# Reading a minibinder's interface with the PLEKHM2 RUN domain

The target is the RUN domain of human Pleckstrin homology domain-containing family M member 2 (PLEKHM2). Its binding site is a mostly helical surface, rich in leucine and dotted with histidines and aromatic side chains.

Target sequence: RNHDKVLQRLCEHLDHALLYGLQDLSSGYWVLVVHFTRREAIKQIEVLQHVATNLGRSRAWLYLALNENSLESYLRLFQENLGLLHKYYVKNALVCSHDHLTLFLTLVSGLEFIRFELDLDAP

The 65-residue minibinder lays its first helix along this site, with support from its second.

Starting binder: SIVVKILIYLLEAAIELFDEHIEDTKERIAVFENGVKYVRLKQRLANFQFTRKTIEAILAGFRAQ

This is the structural model for those sequences.
Amino acid sequence: RNHDKVLQRLCEHLDHALLYGLQDLSSGYWVLVVHFTRREAIKQIEVLQHVATNLGRSRAWLYLALNENSLESYLRLFQENLGLLHKYYVKNALVCSHDHLTLFLTLVSGLEFIRFELDLDAP
Amino acid sequence: SIVVKILIYLLEAAIELFDEHIEDTKERIAVFENGVKYVRLKQRLANFQFTRKTIEAILAGFRAQ
């Protein structure tokens, strides 16, 4: 049961790293990640019964990316698409800083062998 | 800086997660005697220990400045 508390704390900090520096915090990073996300996953998240806001969809997306072990790939796309990120983030956002995003990506790549089974439809 | 604090909290949480997985993997290894599962568990343990060490080094770098 300690896994659940530590896992929740990790997920909260991952979410915070992605949220920091957003120009419109209430929309979350969902409005960005839809540009990179396959259509089937977008539909899966949009039909969640207990997730009603784009901020909630941002967290659902993060959980899906962790469950699918795809978060690293998305962060590499962030590195390759900084111009798009600047539409949604201020310049000093964590994800817009090359050095900080590289460290974030390094940590996320280390999670490769951890099996995540997160519930996407949590309010 | 706020970004550095976010990264420190994230690294600290990651270390705790890896410590739990290391402990769980050691317990599973102690239950299995031989076979394919034993070998795979040892490989998983080594991977978790290596990753934890890498995270510790990054965290130490932030704490040193």

Every effect on binding described here comes from computation rather than experiment, as does every structure. Each round mutates the best design so far, the incumbent. Residues belong to the binder unless marked as the target's.

## Round 1: A13S+F18V+R44V+F48Y

Does this variant outperform the starting design? No, they are predicted to bind alike, so the start stays.

S13 adds contact with target R9, and Y48 keeps the phenylalanine's partners. F18 rested against target L111 and I114, whereas the smaller valine only grazes I114. Gains and losses may cancel.

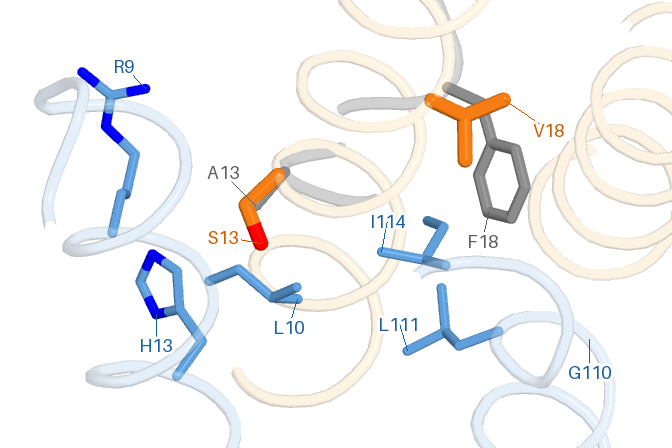
A13S and F18V near target R9, L10, L111 and I114, with old side chains gray, new ones orange and target residues blue. Each close-up shows one of several predicted models, with close polar atoms joined by dashes; some don't hold up in repeat predictions, and the text doesn't count them.

## Round 2: E16D+H21A+I58V

Would dropping this trio mean missing a better binder? No, predicted binding is about the same, and the incumbent holds.

The shorter D16 keeps the salt bridge to target R9 but leaves target V6. A21 nearly loses target I114, while V58 settles against target L103.

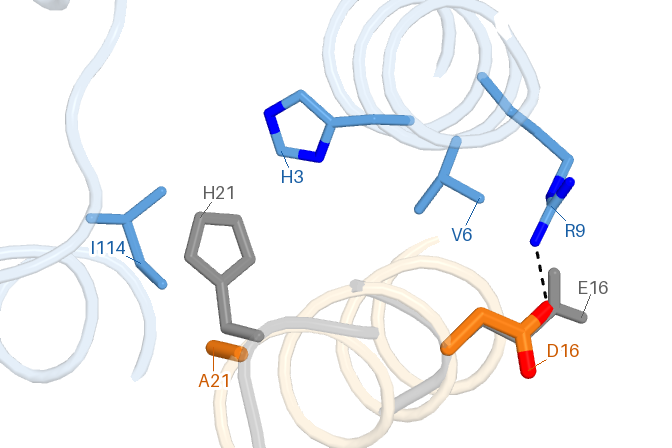
E16D and H21A with target V6, R9 and I114.

## Round 3: V3F+Y9W+R44L

What do these mutations do to the strength of the complex? They weaken it in the prediction and are discarded.

F3 and W9 keep their predecessors' partners, and L44 meets target F113. Nearby, however, I2, I6 and L7 lose target Y20, L94 and H100, respectively. The larger rings may be displacing the start of helix 1.

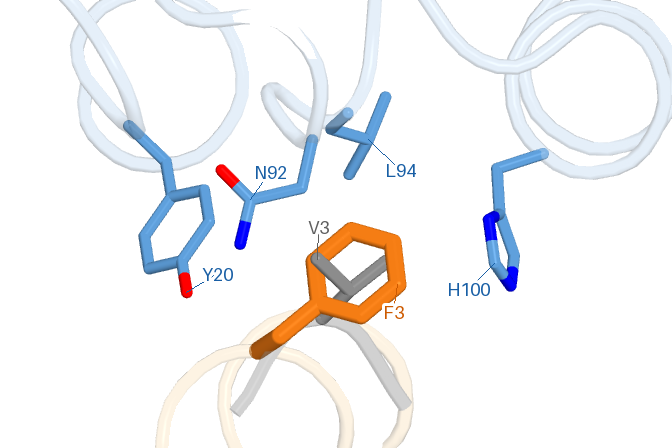
V3F among target Y20, L94 and H100.

## Round 4: I2M+V3P+E16D

Does this variant beat the incumbent? Yes, it is predicted to bind slightly better and takes over.

M2 still lies against target Y20, P3 occupies valine's place among target Y20, L94 and H100, and D16 still pairs with target R9. Proline is often comfortable in a helix's first turn, but the unchanged contacts don't explain the gain.

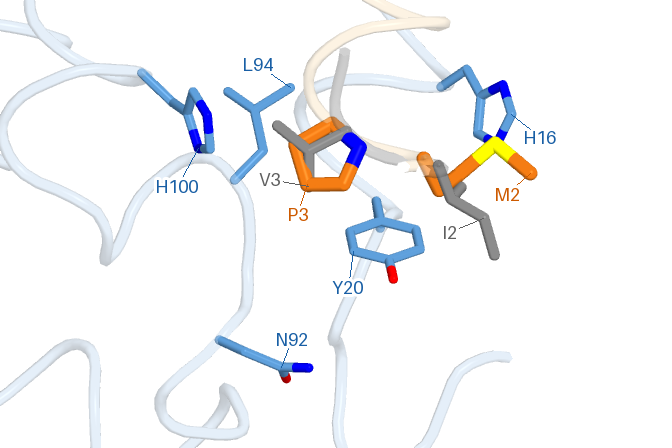
V3P and I2M beside target Y20, L94 and H100.

## Round 5: P3N+D16E+F32E

Would we miss a better binder by skipping this set? No, computed binding is about level, so nothing carries forward.

N3 gives up proline's contact with target Y20 and hydrogen-bonds to target S97, H100 and the backbone of target N92 and L94. Those bonds may only repay the cost of shedding water. E16 keeps the salt bridge, and position 32 sits in a loop with no lasting target contact.

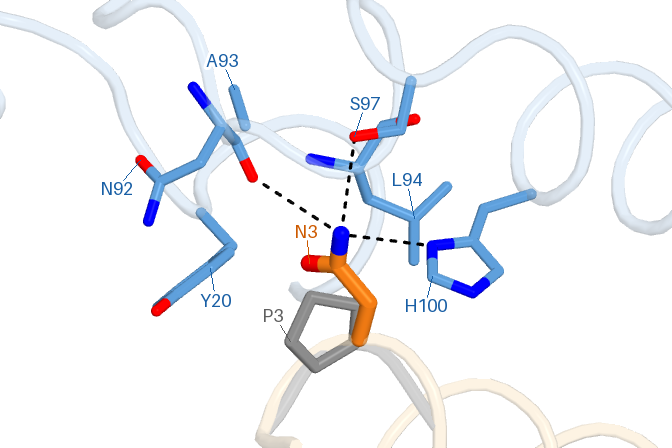
P3N with target Y20, N92, L94, S97 and H100.

## Round 6: P3L+I6W+R44W

How does this combination affect the complex? It greatly weakens predicted binding, and the incumbent stays.

I6 fitted among target H16, A17, Y20 and L94. Tryptophan trades target Y20 for H13, while M2 also loses that tyrosine and L7 loses target L94 and F104. Crowding at position 6 is plausible, though the other mutations could contribute.

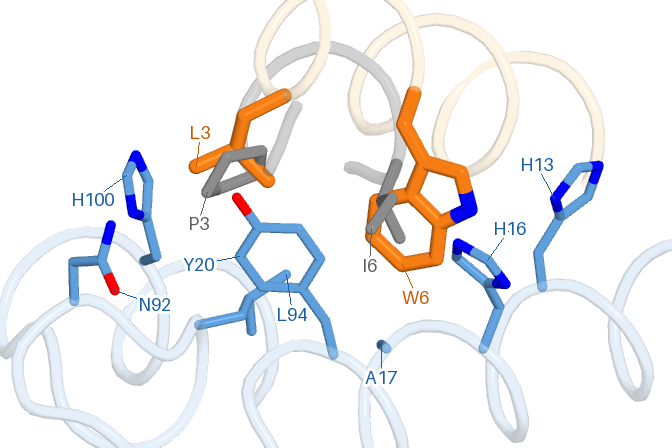
I6W and P3L near target H13, H16, A17, Y20 and L94.

## Round 7: V4Q+L11F+E20M

Does this variant bind better than the incumbent? No, the two are predicted to perform alike, and it is set aside.

M20 removes a negative charge near target D4 and shifts from target V6 to H3. F11 keeps target L107, and Q4 remains peripheral. Any electrostatic relief may be offset as D16 and H21 lose contact with target V6 and I114, respectively.

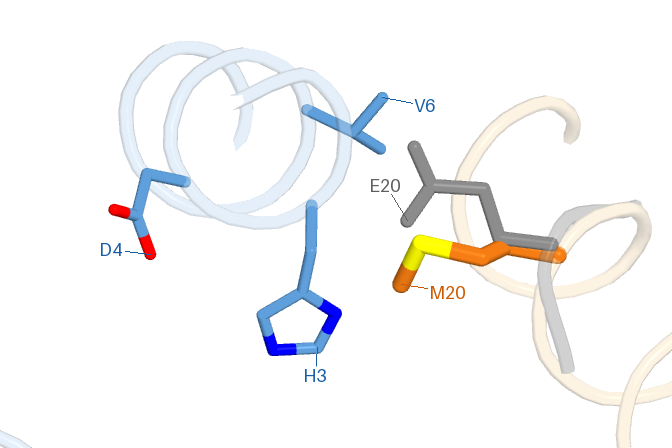
E20M beside target H3, D4 and V6.

## Round 8: L10Q+L11V+D16M

Would leaving this one out cost us a better binder? No, drop it: predicted binding falls sharply.

L10 nestled among target L10, H13, L14, F104 and L107. Glutamine hydrogen-bonds to the backbone of target H13 but loses target L10 and L107, and M16 gives up the salt bridge. A polar group in an oily pocket and a broken charge pair are both likely costs, and this round cannot separate them.

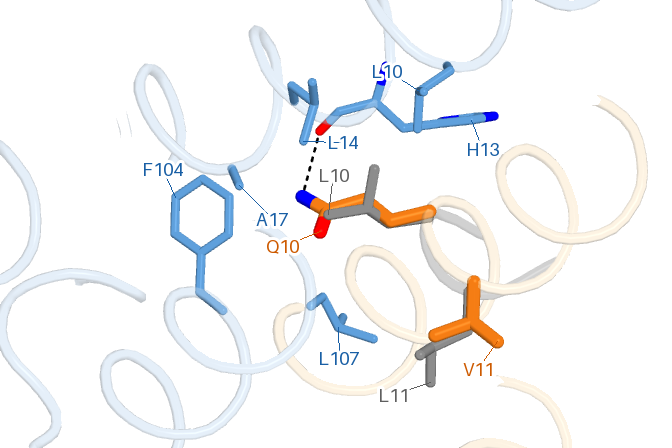
L10Q and L11V with target L10, H13, L14, F104 and L107.

## Round 9: L11Y+E20L+H21K

What happens to the strength of the complex here? It rises slightly in the prediction, making this the new incumbent.

Y11 keeps leucine's contact with target L107 and also reaches target L103, hydrogen-bonding to its backbone. L20 lies against target H3 and V6 without glutamate's repulsion from target D4, and K21 retains target I114. Either the new bond or the removed charge could help.

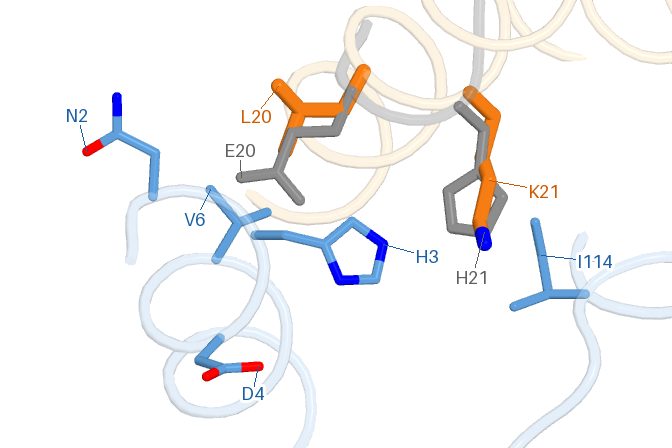
E20L and H21K near target H3, D4, V6 and I114.

## Round 10: Y9D+N34D+R44H+F62L

Would cutting this set mean missing a better binder? Yes, keep it: predicted binding improves slightly, and it becomes the incumbent.

D9 touches target H13 as tyrosine did, and an acid might suit a histidine neighbor. D34 and H44 make no lasting target contact, while L62 loosens against target L103. The contacts offer no clear explanation.

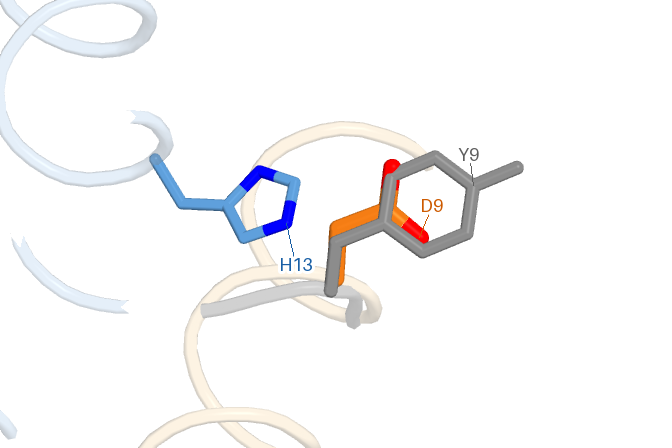
Y9D beside target H13.

## Round 11: D9H+E12D+A14M

Does this variant outdo the incumbent? No, their computed binding is similar, so the incumbent remains.

A14 touched target L107, and methionine extends to target L10, G110 and L111 as well. H9 keeps target H13, and D12's backbone hydrogen-bonds to target R9. But T51 and I55 lose target G110 and L107, suggesting that methionine merely takes over surface from helix 2.

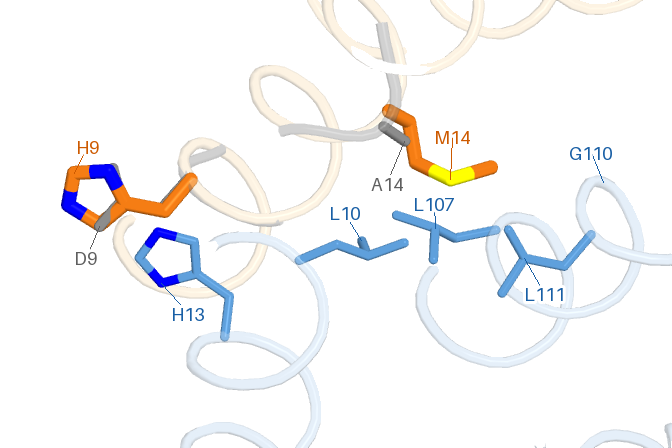
A14M and D9H with target L10, H13, L107, G110 and L111.

## Round 12: I6M+L17F+H44L

What do these changes do to binding strength? Nothing notable is predicted, and none is kept.

F17 adds target L7, L10 and F116 to leucine's partners, and L44 reaches target F113. Meanwhile, M6 loses target A17 and L94. Better coverage at one end of the site may be paid for at the other.

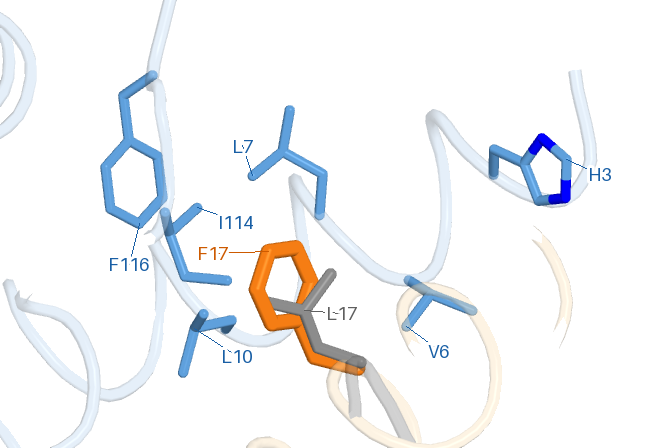
L17F among target V6, L7, L10, I114 and F116.

## Round 13: L20V+F48L+I55Y

Does this variant outperform the incumbent? Yes, by a slight predicted margin, and all three mutations carry forward.

Y55 keeps isoleucine's contact with target L107 and adds a hydrogen bond to its backbone, as does Y11. These bonds may outweigh V20 losing target V6 and L48 only brushing target F113 and I114.

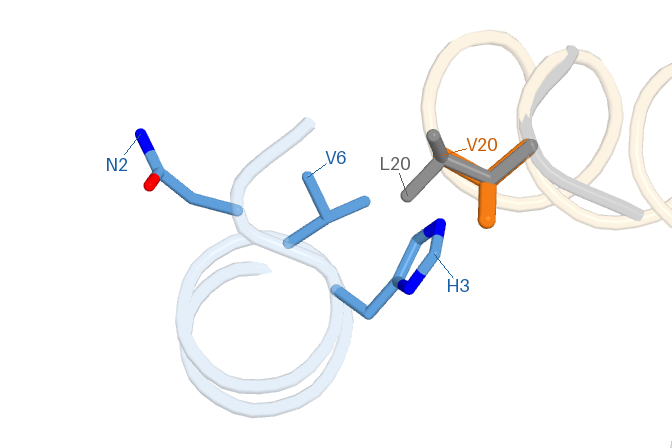
L20V near target H3 and V6.

## Round 14: P3N+D16E+R28E

Would passing over this set lose us a better binder? No, modelled binding is about the same, and the incumbent stands.

N3 again exchanges contact with target Y20 for hydrogen bonds around target L94, apparently an even trade. E16 preserves the salt bridge, and position 28 has no lasting target contact with either charge.

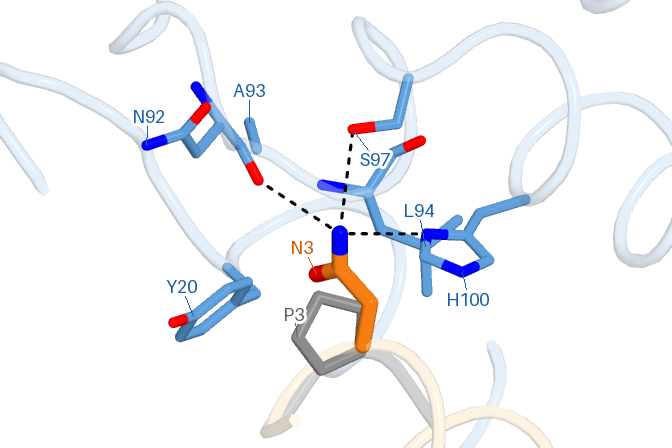
P3N beside target N92, L94, S97 and H100.

## Round 15: P3N+F18H+T54I

What does this trio do to the complex? Its predicted strength hardly moves, so the incumbent is unchanged.

N3 forms the same hydrogen bonds, and I54 stays off the interface. H18 leans on target I114 as phenylalanine did, suggesting that a more polar ring is tolerated there.

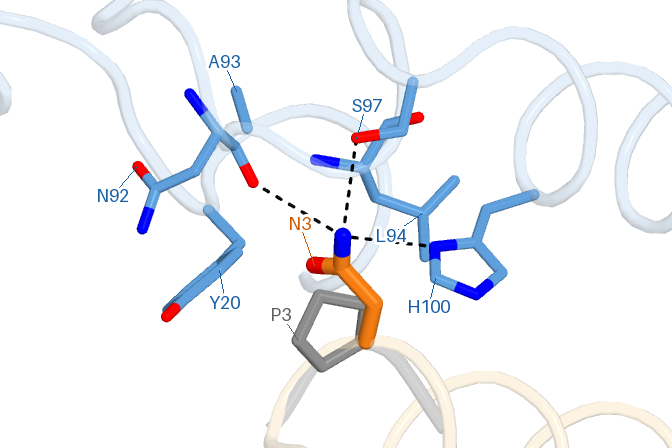
P3N among target Y20, N92, L94, S97 and H100.

## Round 16: P3I+L10W+A13W

Does this variant improve on the incumbent? No, it is predicted to bind far worse and is rejected.

I3 keeps proline's partners. W10 leaves target L14 and L107 for target A17 and L94, while I6 loses those same two residues and target H16. Both tryptophans hydrogen-bond to target H13, but their bulk probably pushes I6 out of place.

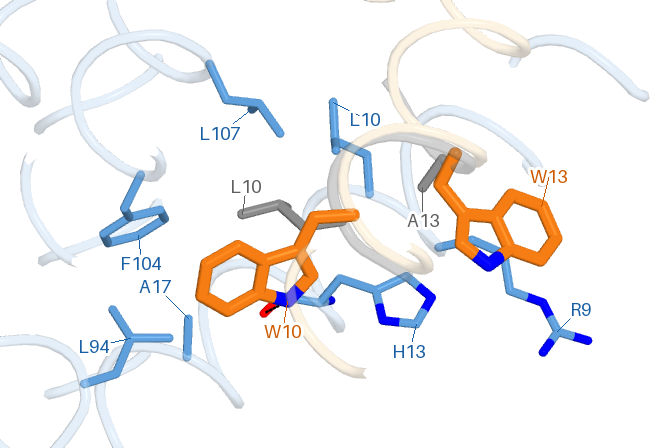
L10W and A13W near target R9, H13, A17, L94 and F104.

## The resulting design

The best design is the round 13 variant, which differs from the start by I2M+V3P+Y9D+L11Y+E16D+E20V+H21K+N34D+R44H+F48L+I55Y+F62L. Its slight gains add up to far better predicted binding, with a confidently modelled interface.

Final binder: SMPVKILIDLYEAAIDLFDVKIEDTKERIAVFEDGVKYVRLKQHLANLQFTRKTYEAILAGLRAQ

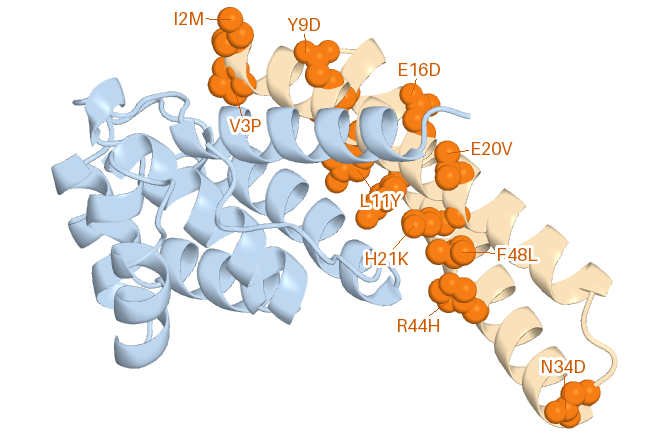
The final complex, with the target pale blue, the binder pale orange and side chains that differ from the start as orange spheres.

## What this target wants from a binder

The predictions favor a helix with a closely fitted hydrophobic face. P3, I6, L7 and L10 cover the patch around target H13, Y20, L94, H100 and F104, while L17 and F18 reach target I114. Moderate aliphatic side chains suit positions 6 and 10, and position 3 accepts compact proline or hydrogen-bonding asparagine.

Around that core, the favored designs have aspartate or glutamate at 16 to pair with target R9, and an uncharged residue at 20 near target D4. Tyrosines at 11 and 55 combine packing with hydrogen bonds to the target backbone. Each mutation arrived with others, so these individual preferences are inferences.

The predictions argue against tryptophan at 6 or 10, and against a polar residue at 10 combined with loss of the salt bridge. They also give little reward for extra contacts that come at a neighbor's expense.